Biochemist: What surface does this minibinder cover, and what are the starting sequences made to meet? The target is a bacterial TNase-like domain-containing protein.

Target: MKHKVTRIIDGDTFEISPNWEFEGQTGNIVRPRGYDAPEWYQDGHRAAKDKLENLILGEEVELKNPIKLTYDRLLCDVYYQEQKLANYFININTPKRL

Starting binder: QIFPDGKTYLLRAKDDDGEPAYLRFNLKTGIAYSAKGKKITQRVIPAEKLDAIVERVKRENPDAVVEPLN

Structural biologist: The site spans strands, loops and a helix, mixing charged and nonpolar side chains. The structures are computed, and every outcome is a prediction drawn from them rather than a measurement.

Biochemist: Each step edits the incumbent, the best binder so far. What about isoleucine 40 to glutamate with arginine 43 to asparagine?

Structural biologist: The starting binder has no reliable placement, so neither residue has assignable contacts. Predicted affinity is essentially unchanged, the placement stays uncertain, and the start remains the incumbent.

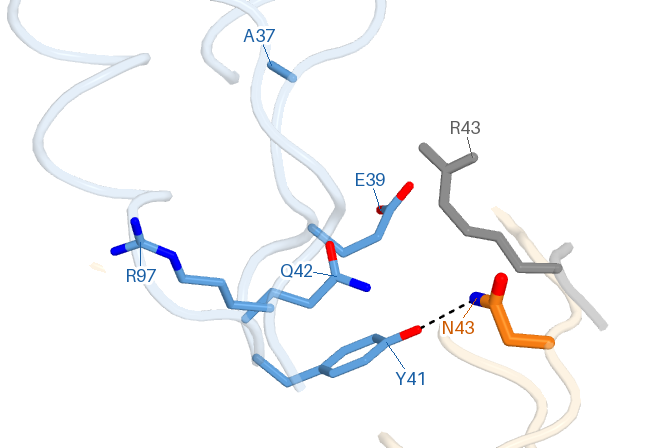
Arginine 43 to asparagine, with the old side chain gray, the new one orange, and target residues including Glu39 and Tyr41 blue. These views use one predicted model apiece and draw its polar contacts as dashes; the text counts only contacts that most of the models share.

Biochemist: Arginine 24 to phenylalanine with lysine 36 to leucine?

Structural biologist: Again, the old contacts are unknown. The pair is predicted to stabilize the complex greatly, and both edits are kept. Leu36 rests against target Ile9 and Trp40, while Phe24 makes no consistent contact. Leucine probably suits that nonpolar patch better than lysine, though Phe24 could contribute indirectly.

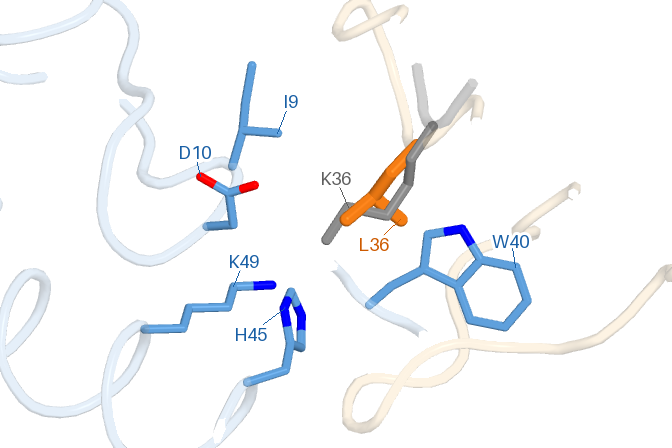
Lysine 36 to leucine, with target Ile9 and Trp40.

Biochemist: Leucine 11 to valine with arginine 56 to histidine?

Structural biologist: Leu11 touches target Trp40. On the binder's helix, Arg56 hydrogen-bonds to the target's Tyr41 backbone, contacts its Gln42 and pairs with its Asp43. The edits are predicted to be harmless but are not kept. Val11 only grazes Trp40 and His56 still meets Gln42 and Asp43, so arginine's polar bonds seem dispensable.

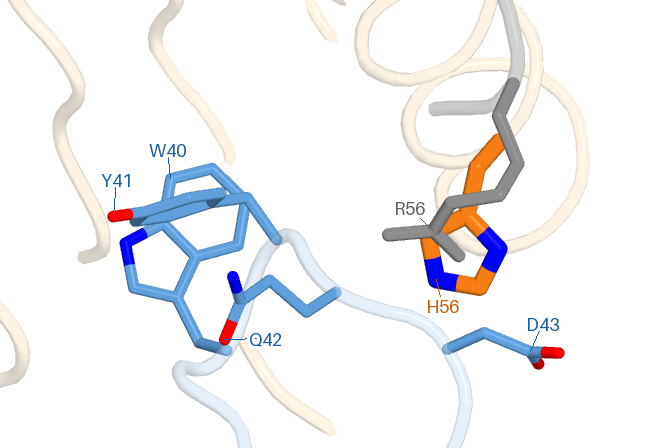
Arginine 56 to histidine, with target Tyr41, Gln42 and Asp43.

Biochemist: Tyrosine 22 to tryptophan with isoleucine 53 to phenylalanine?

Structural biologist: Tyr22 makes a backbone hydrogen bond to target Trp40, and Ile53 lies against target Tyr41. Predicted affinity falls sharply, leaving no dependable binding mode. Either larger side chain may crowd its surroundings.

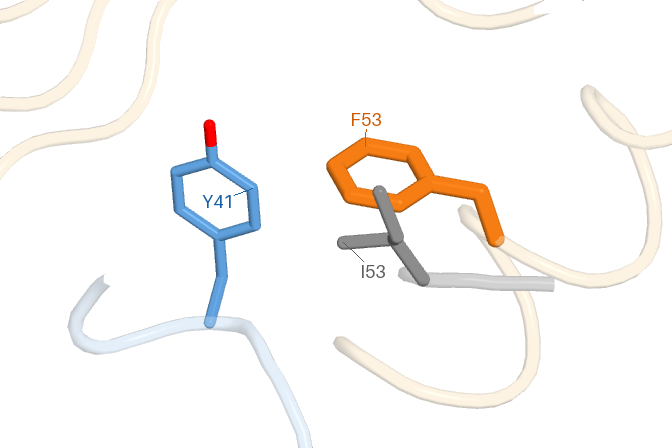
Isoleucine 53 to phenylalanine, overlaid on the earlier pose, with target Tyr41.

Biochemist: Lysine 38 to leucine with glutamine 42 to alanine?

Structural biologist: Lys38, in a loop, contacts target Ile29, and binder Gln42 brushes target Tyr71. The modelled interaction gets much weaker, and the placement becomes uncertain. These modest contacts don't explain so large a loss.

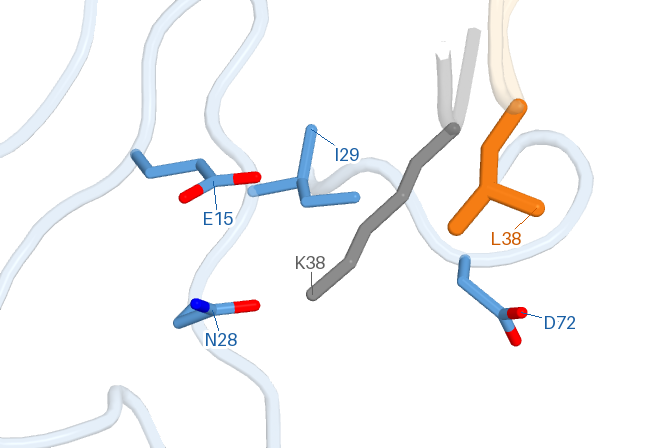
Lysine 38 to leucine, with target Glu15 and Ile29.

Biochemist: Alanine 35 to valine with threonine 41 to tyrosine?

Structural biologist: Ala35 grazes target Trp40, and Thr41 just reaches target Glu39 and Arg73. This step is predicted to be harmful. Those light contacts persist, but binder Arg43 loses its packing and salt bridge with Glu39, which may be the cost.

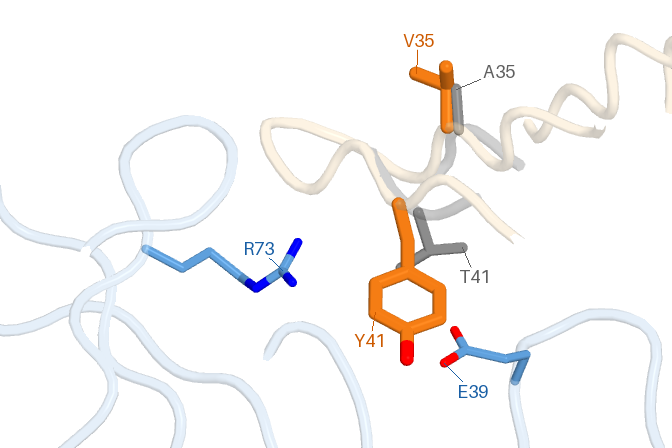
Threonine 41 to tyrosine and alanine 35 to valine, with target Glu39 and Arg73.

Biochemist: Serine 34 to valine with valine 57 to phenylalanine?

Structural biologist: Ser34 hydrogen-bonds to target Trp40 and touches target Tyr41, while Val57 also leans on Trp40. The edits are predicted to destabilize the complex severely, and no clear pose emerges. Valine lacks serine's hydroxyl and phenylalanine adds bulk, so either could disturb the fit around Trp40.

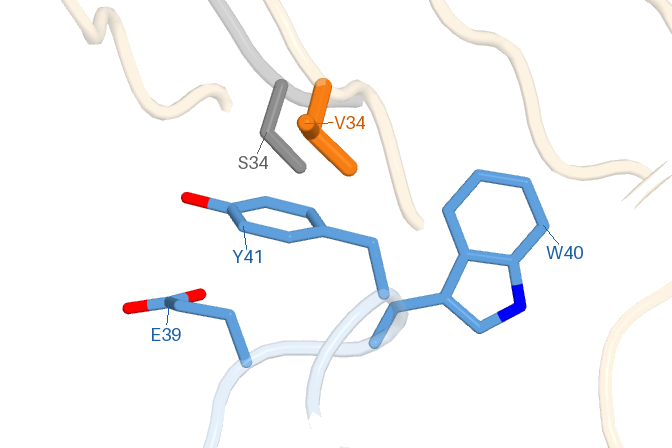
Serine 34 to valine, with target Trp40 and Tyr41.

Biochemist: Serine 34 to aspartate with lysine 39 to histidine?

Structural biologist: Ser34 holds target Trp40. Lys39 forms salt bridges with target Asp10, Asp12 and Glu39, and a hydrogen bond to target Thr13. Predicted affinity falls steeply, with no trustworthy pose. Histidine is probably too short and too weakly charged for that acidic cluster, and aspartate brings another negative charge nearby.

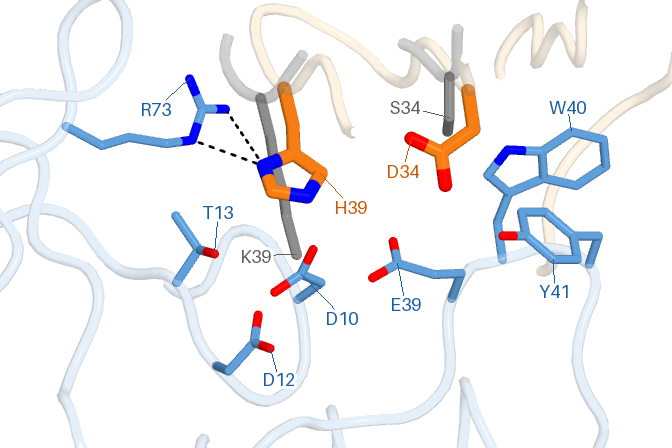
Lysine 39 to histidine and serine 34 to aspartate, with target Asp10, Asp12, Glu39 and Trp40.

Biochemist: Alanine 21 to valine with serine 34 to glutamate?

Structural biologist: Both strand residues contact target Trp40. The modelled interaction gets far weaker, and the binder cannot be placed reliably. Both replacements are larger and may leave the tryptophan too little room.

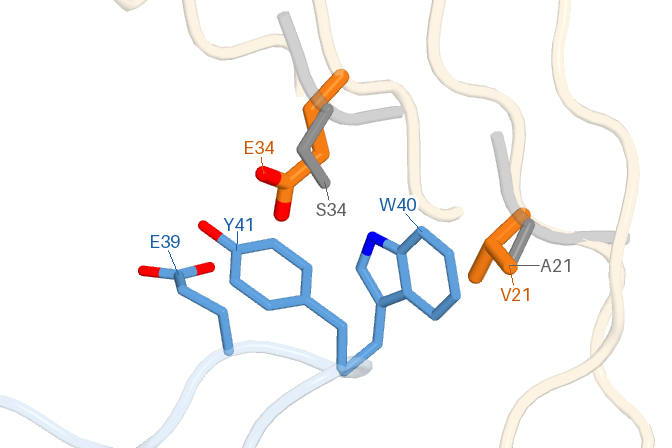
Serine 34 to glutamate and alanine 21 to valine, with target Trp40 and Tyr41.

Biochemist: Lysine 39 to methionine with arginine 43 to methionine?

Structural biologist: Lys39 sits in the target's acidic cluster, and Arg43 pairs with target Glu39. The step is predicted to be very harmful, leaving the pose unresolved. Methionine is long but neutral, so the missing positive charges are the likely cause.

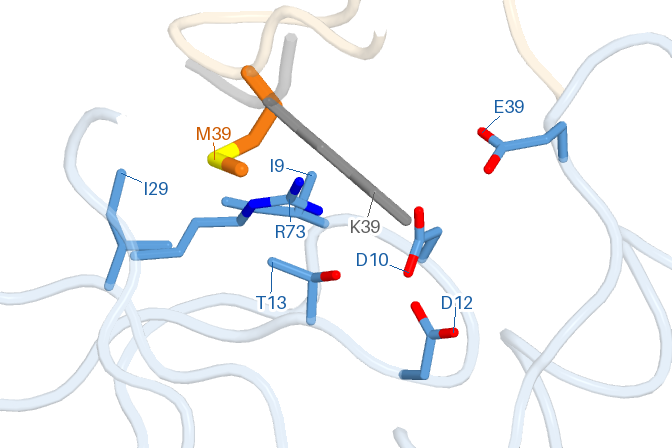
Lysine 39 to methionine, with target Asp10, Asp12 and Glu39.

Biochemist: Aspartate 17 to methionine with isoleucine 40 to valine?

Structural biologist: Loop residue Asp17 pairs with target Lys49. Ile40 contacts target Tyr71 and makes a backbone hydrogen bond to target Arg73. Predicted affinity falls. Val40 keeps both contacts, while Met17 lies against target Arg46 and Lys49, perhaps a poor exchange for a salt bridge.

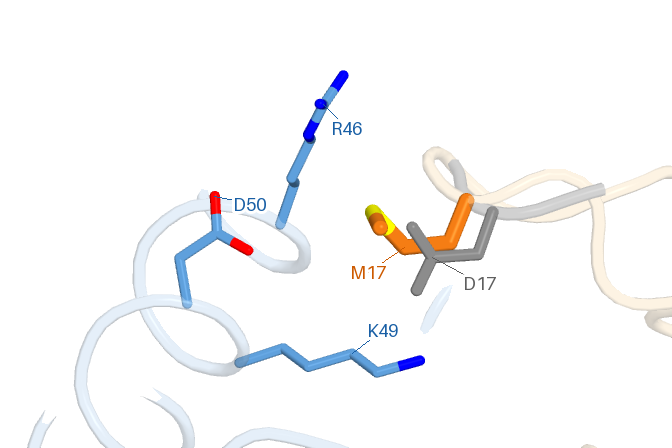
Aspartate 17 to methionine, with target Arg46 and Lys49.

Biochemist: Aspartate 16 to glutamine with arginine 56 to phenylalanine?

Structural biologist: Asp16 touches target Arg46 and hydrogen-bonds to its backbone, while Arg56 engages target Tyr41, Gln42 and Asp43. The modelled interaction gets much stronger, making this the incumbent. Gln16 still touches Arg46, and Phe56 lies along those same target loop residues. Aromatic packing may outweigh the lost polar bonds, though neither edit is isolated. The gain comes even though binder Tyr22 loses its backbone bond and binder Asp17 nears the like-charged target Glu53.

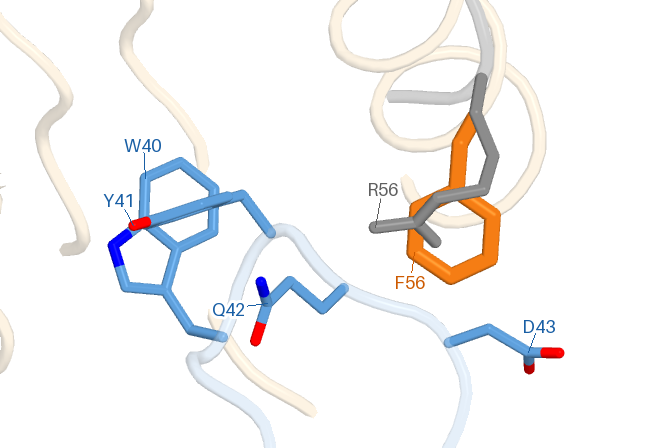
Arginine 56 to phenylalanine, with target Tyr41, Gln42 and Asp43.

Biochemist: Tyrosine 22 to isoleucine with alanine 35 to methionine?

Structural biologist: Both now merely skim target Trp40. The pair is predicted to destabilize the complex greatly, and the placement is lost. Such faint contacts don't account for that.

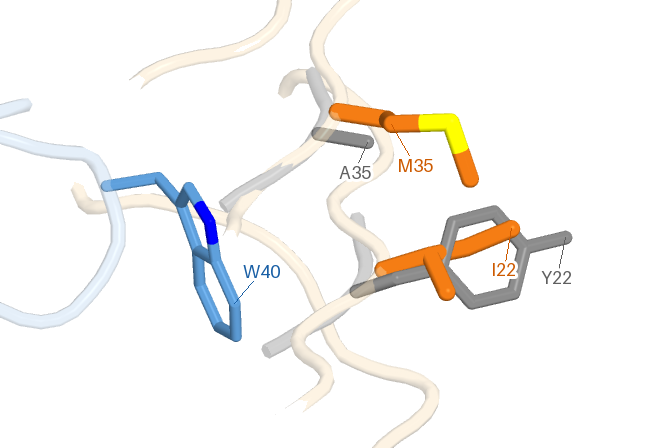
Tyrosine 22 to isoleucine and alanine 35 to methionine, overlaid on the earlier pose, with target Trp40.

Biochemist: Alanine 21 to glutamate with tyrosine 33 to alanine?

Structural biologist: Ala21 sits against target Trp40, and Tyr33 brushes target Tyr71. Predicted affinity falls a long way, with no settled pose. A larger, charged residue probably fits badly beside Trp40, and removing tyrosine's ring may weaken the binder's sheet.

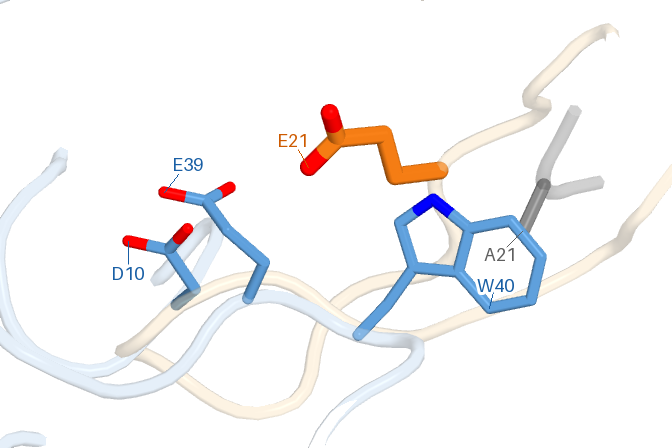
Alanine 21 to glutamate, overlaid on the earlier pose, with target Asp10, Glu39 and Trp40.

Biochemist: Alanine 21 to tryptophan with leucine 23 to valine?

Structural biologist: Both touch target Trp40, and Leu23 also meets target Tyr41. The modelled interaction gets much weaker, and no convincing arrangement remains. Tryptophan may fill the space Trp40 needs, while valine may fall short of the rings.

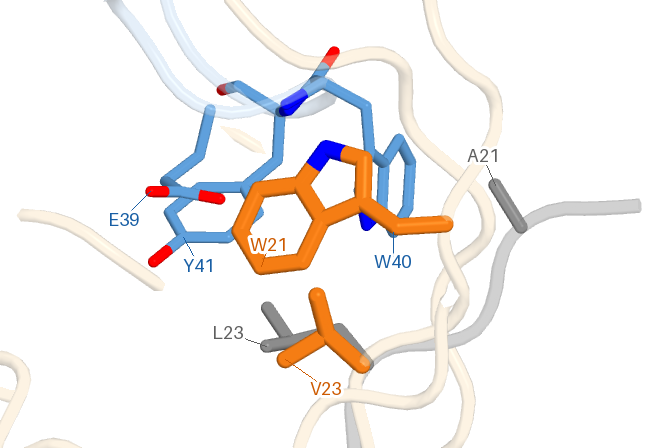
Leucine 23 to valine and alanine 21 to tryptophan, overlaid on the earlier pose, with target Trp40 and Tyr41.

Biochemist: Leucine 36 to arginine with valine 57 to isoleucine?

Structural biologist: Leu36 contacts target Ile9 and Trp40, and Val57 contacts target Trp40 and Tyr41. This is predicted to be highly harmful, and the pose turns uncertain. Arginine returns a positive charge to the nonpolar patch, a plausible cause, although isoleucine's extra bulk may matter too.

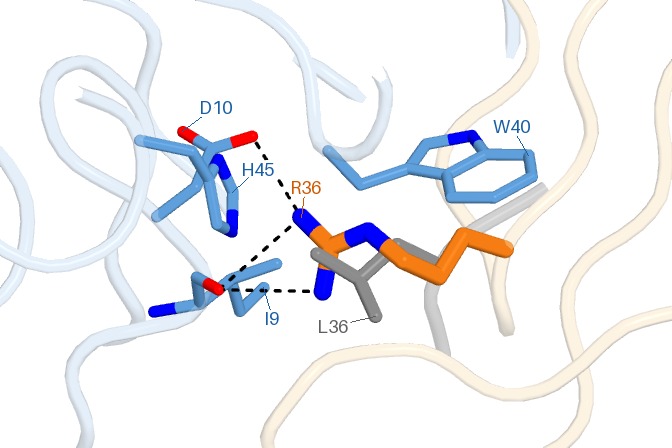
Leucine 36 to arginine, with target Ile9 and Trp40.

Biochemist: Leucine 36 to methionine with isoleucine 40 to aspartate?

Structural biologist: Leu36 covers that patch, and Ile40 engages target Tyr71 and Arg73. Predicted affinity falls sharply. Met36 touches target Asp10, Trp40 and His45 but leaves Ile9, and Asp40 keeps Tyr71 but loses the backbone bond to Arg73. Salt bridges from binder Asp15 to target Lys49 and binder Glu19 to target Arg7 also vanish. These losses probably add up.

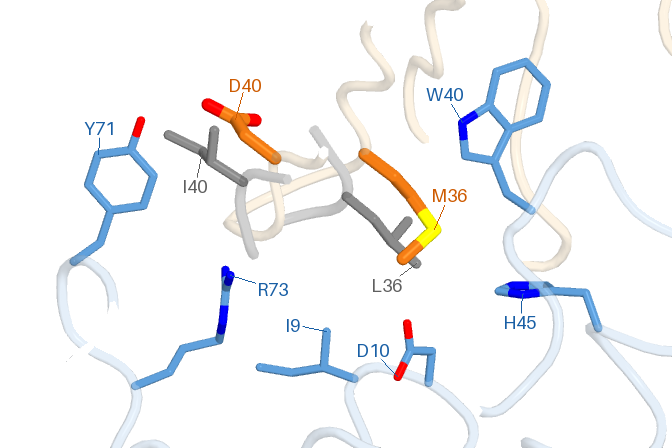
Leucine 36 to methionine and isoleucine 40 to aspartate, with target Trp40, Tyr71 and Arg73.

Biochemist: Leucine 36 to methionine with lysine 49 to arginine?

Structural biologist: Leu36 spans target Ile9 and Trp40, and the binder's own Lys49 touches target Leu98. The modelled interaction gets weaker. Met36 keeps leucine's partners and adds target Asp10 and His45, while Arg49 has no lasting contact. The same salt bridges vanish again, hinting that methionine shifts the binder.

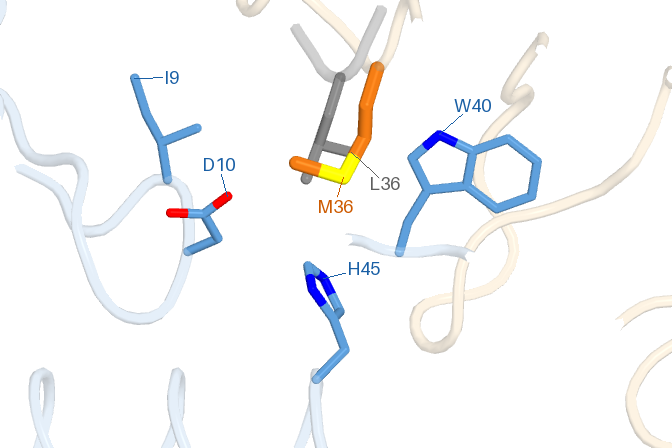
Leucine 36 to methionine, with target Ile9, Asp10, Trp40 and His45.

Biochemist: Alanine 35 to isoleucine with glutamine 42 to arginine?

Structural biologist: Ala35 grazes target Trp40, and binder Gln42 grazes target Tyr71. Predicted affinity rises, and both edits are kept. Ile35 still only brushes Trp40, whereas Arg42 rests against Tyr71. Arginine's flat, charged tip suits aromatic rings and may explain the gain, though isoleucine could also steady its strand.

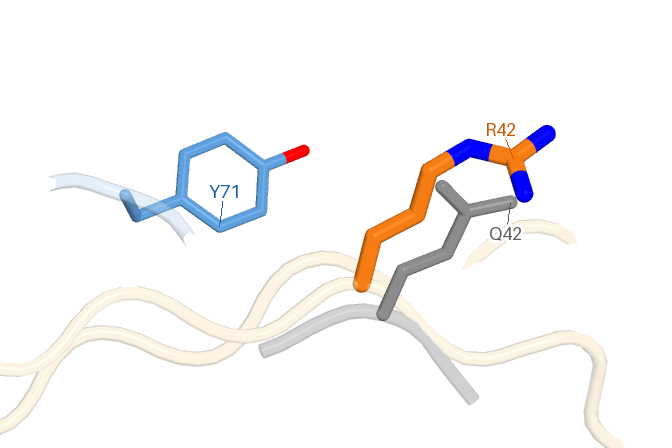
Glutamine 42 to arginine, with target Tyr71.

Biochemist: Which design comes out best overall?

Structural biologist: This incumbent, carrying Gln16, Phe24, Ile35, Leu36, Arg42 and Phe56. Its predicted affinity is far above the start's, and its interface is modelled with confidence.

Final binder: QIFPDGKTYLLRAKDQDGEPAYLFFNLKTGIAYSILGKKITRRVIPAEKLDAIVEFVKRENPDAVVEPLN

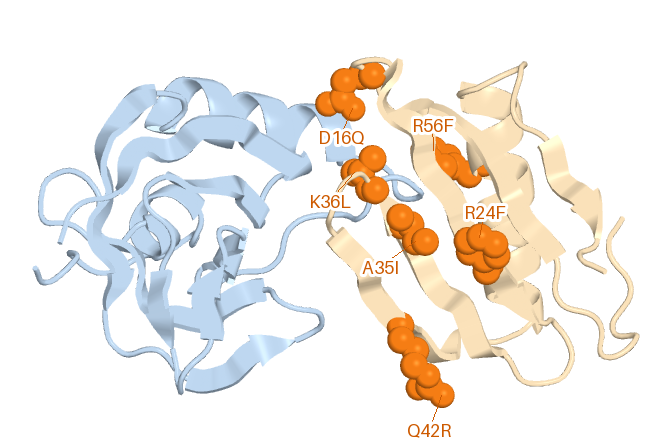
The whole final complex, with the target pale blue, the binder pale orange, and side chains that differ from the start as orange spheres.

Biochemist: So what does this target want from a binder?

Structural biologist: The predictions favor a nonpolar cradle for target Trp40 and Tyr41, built from binder Leu11, Ala13, Ala21, Leu23, Ile53 and Val57. They favor a small hydrogen-bonding serine at 34, leucine at 36 reaching target Ile9, and phenylalanine at 56.

Around that core, they favor Lys39 in the target's acidic cluster, Arg43 beside target Glu39, and Ile40 and Arg42 on target Tyr71. Acidic residues at binder positions 15, 17 and 19 complement target Lys49 and Arg7.

Because the edits come in pairs, individual preferences remain inferences. Still, the predictions argue against enlarging binder positions 21, 34 or 57, putting charge or methionine at 36, shortening 40, or neutralizing the salt-bridging residues, especially Lys39.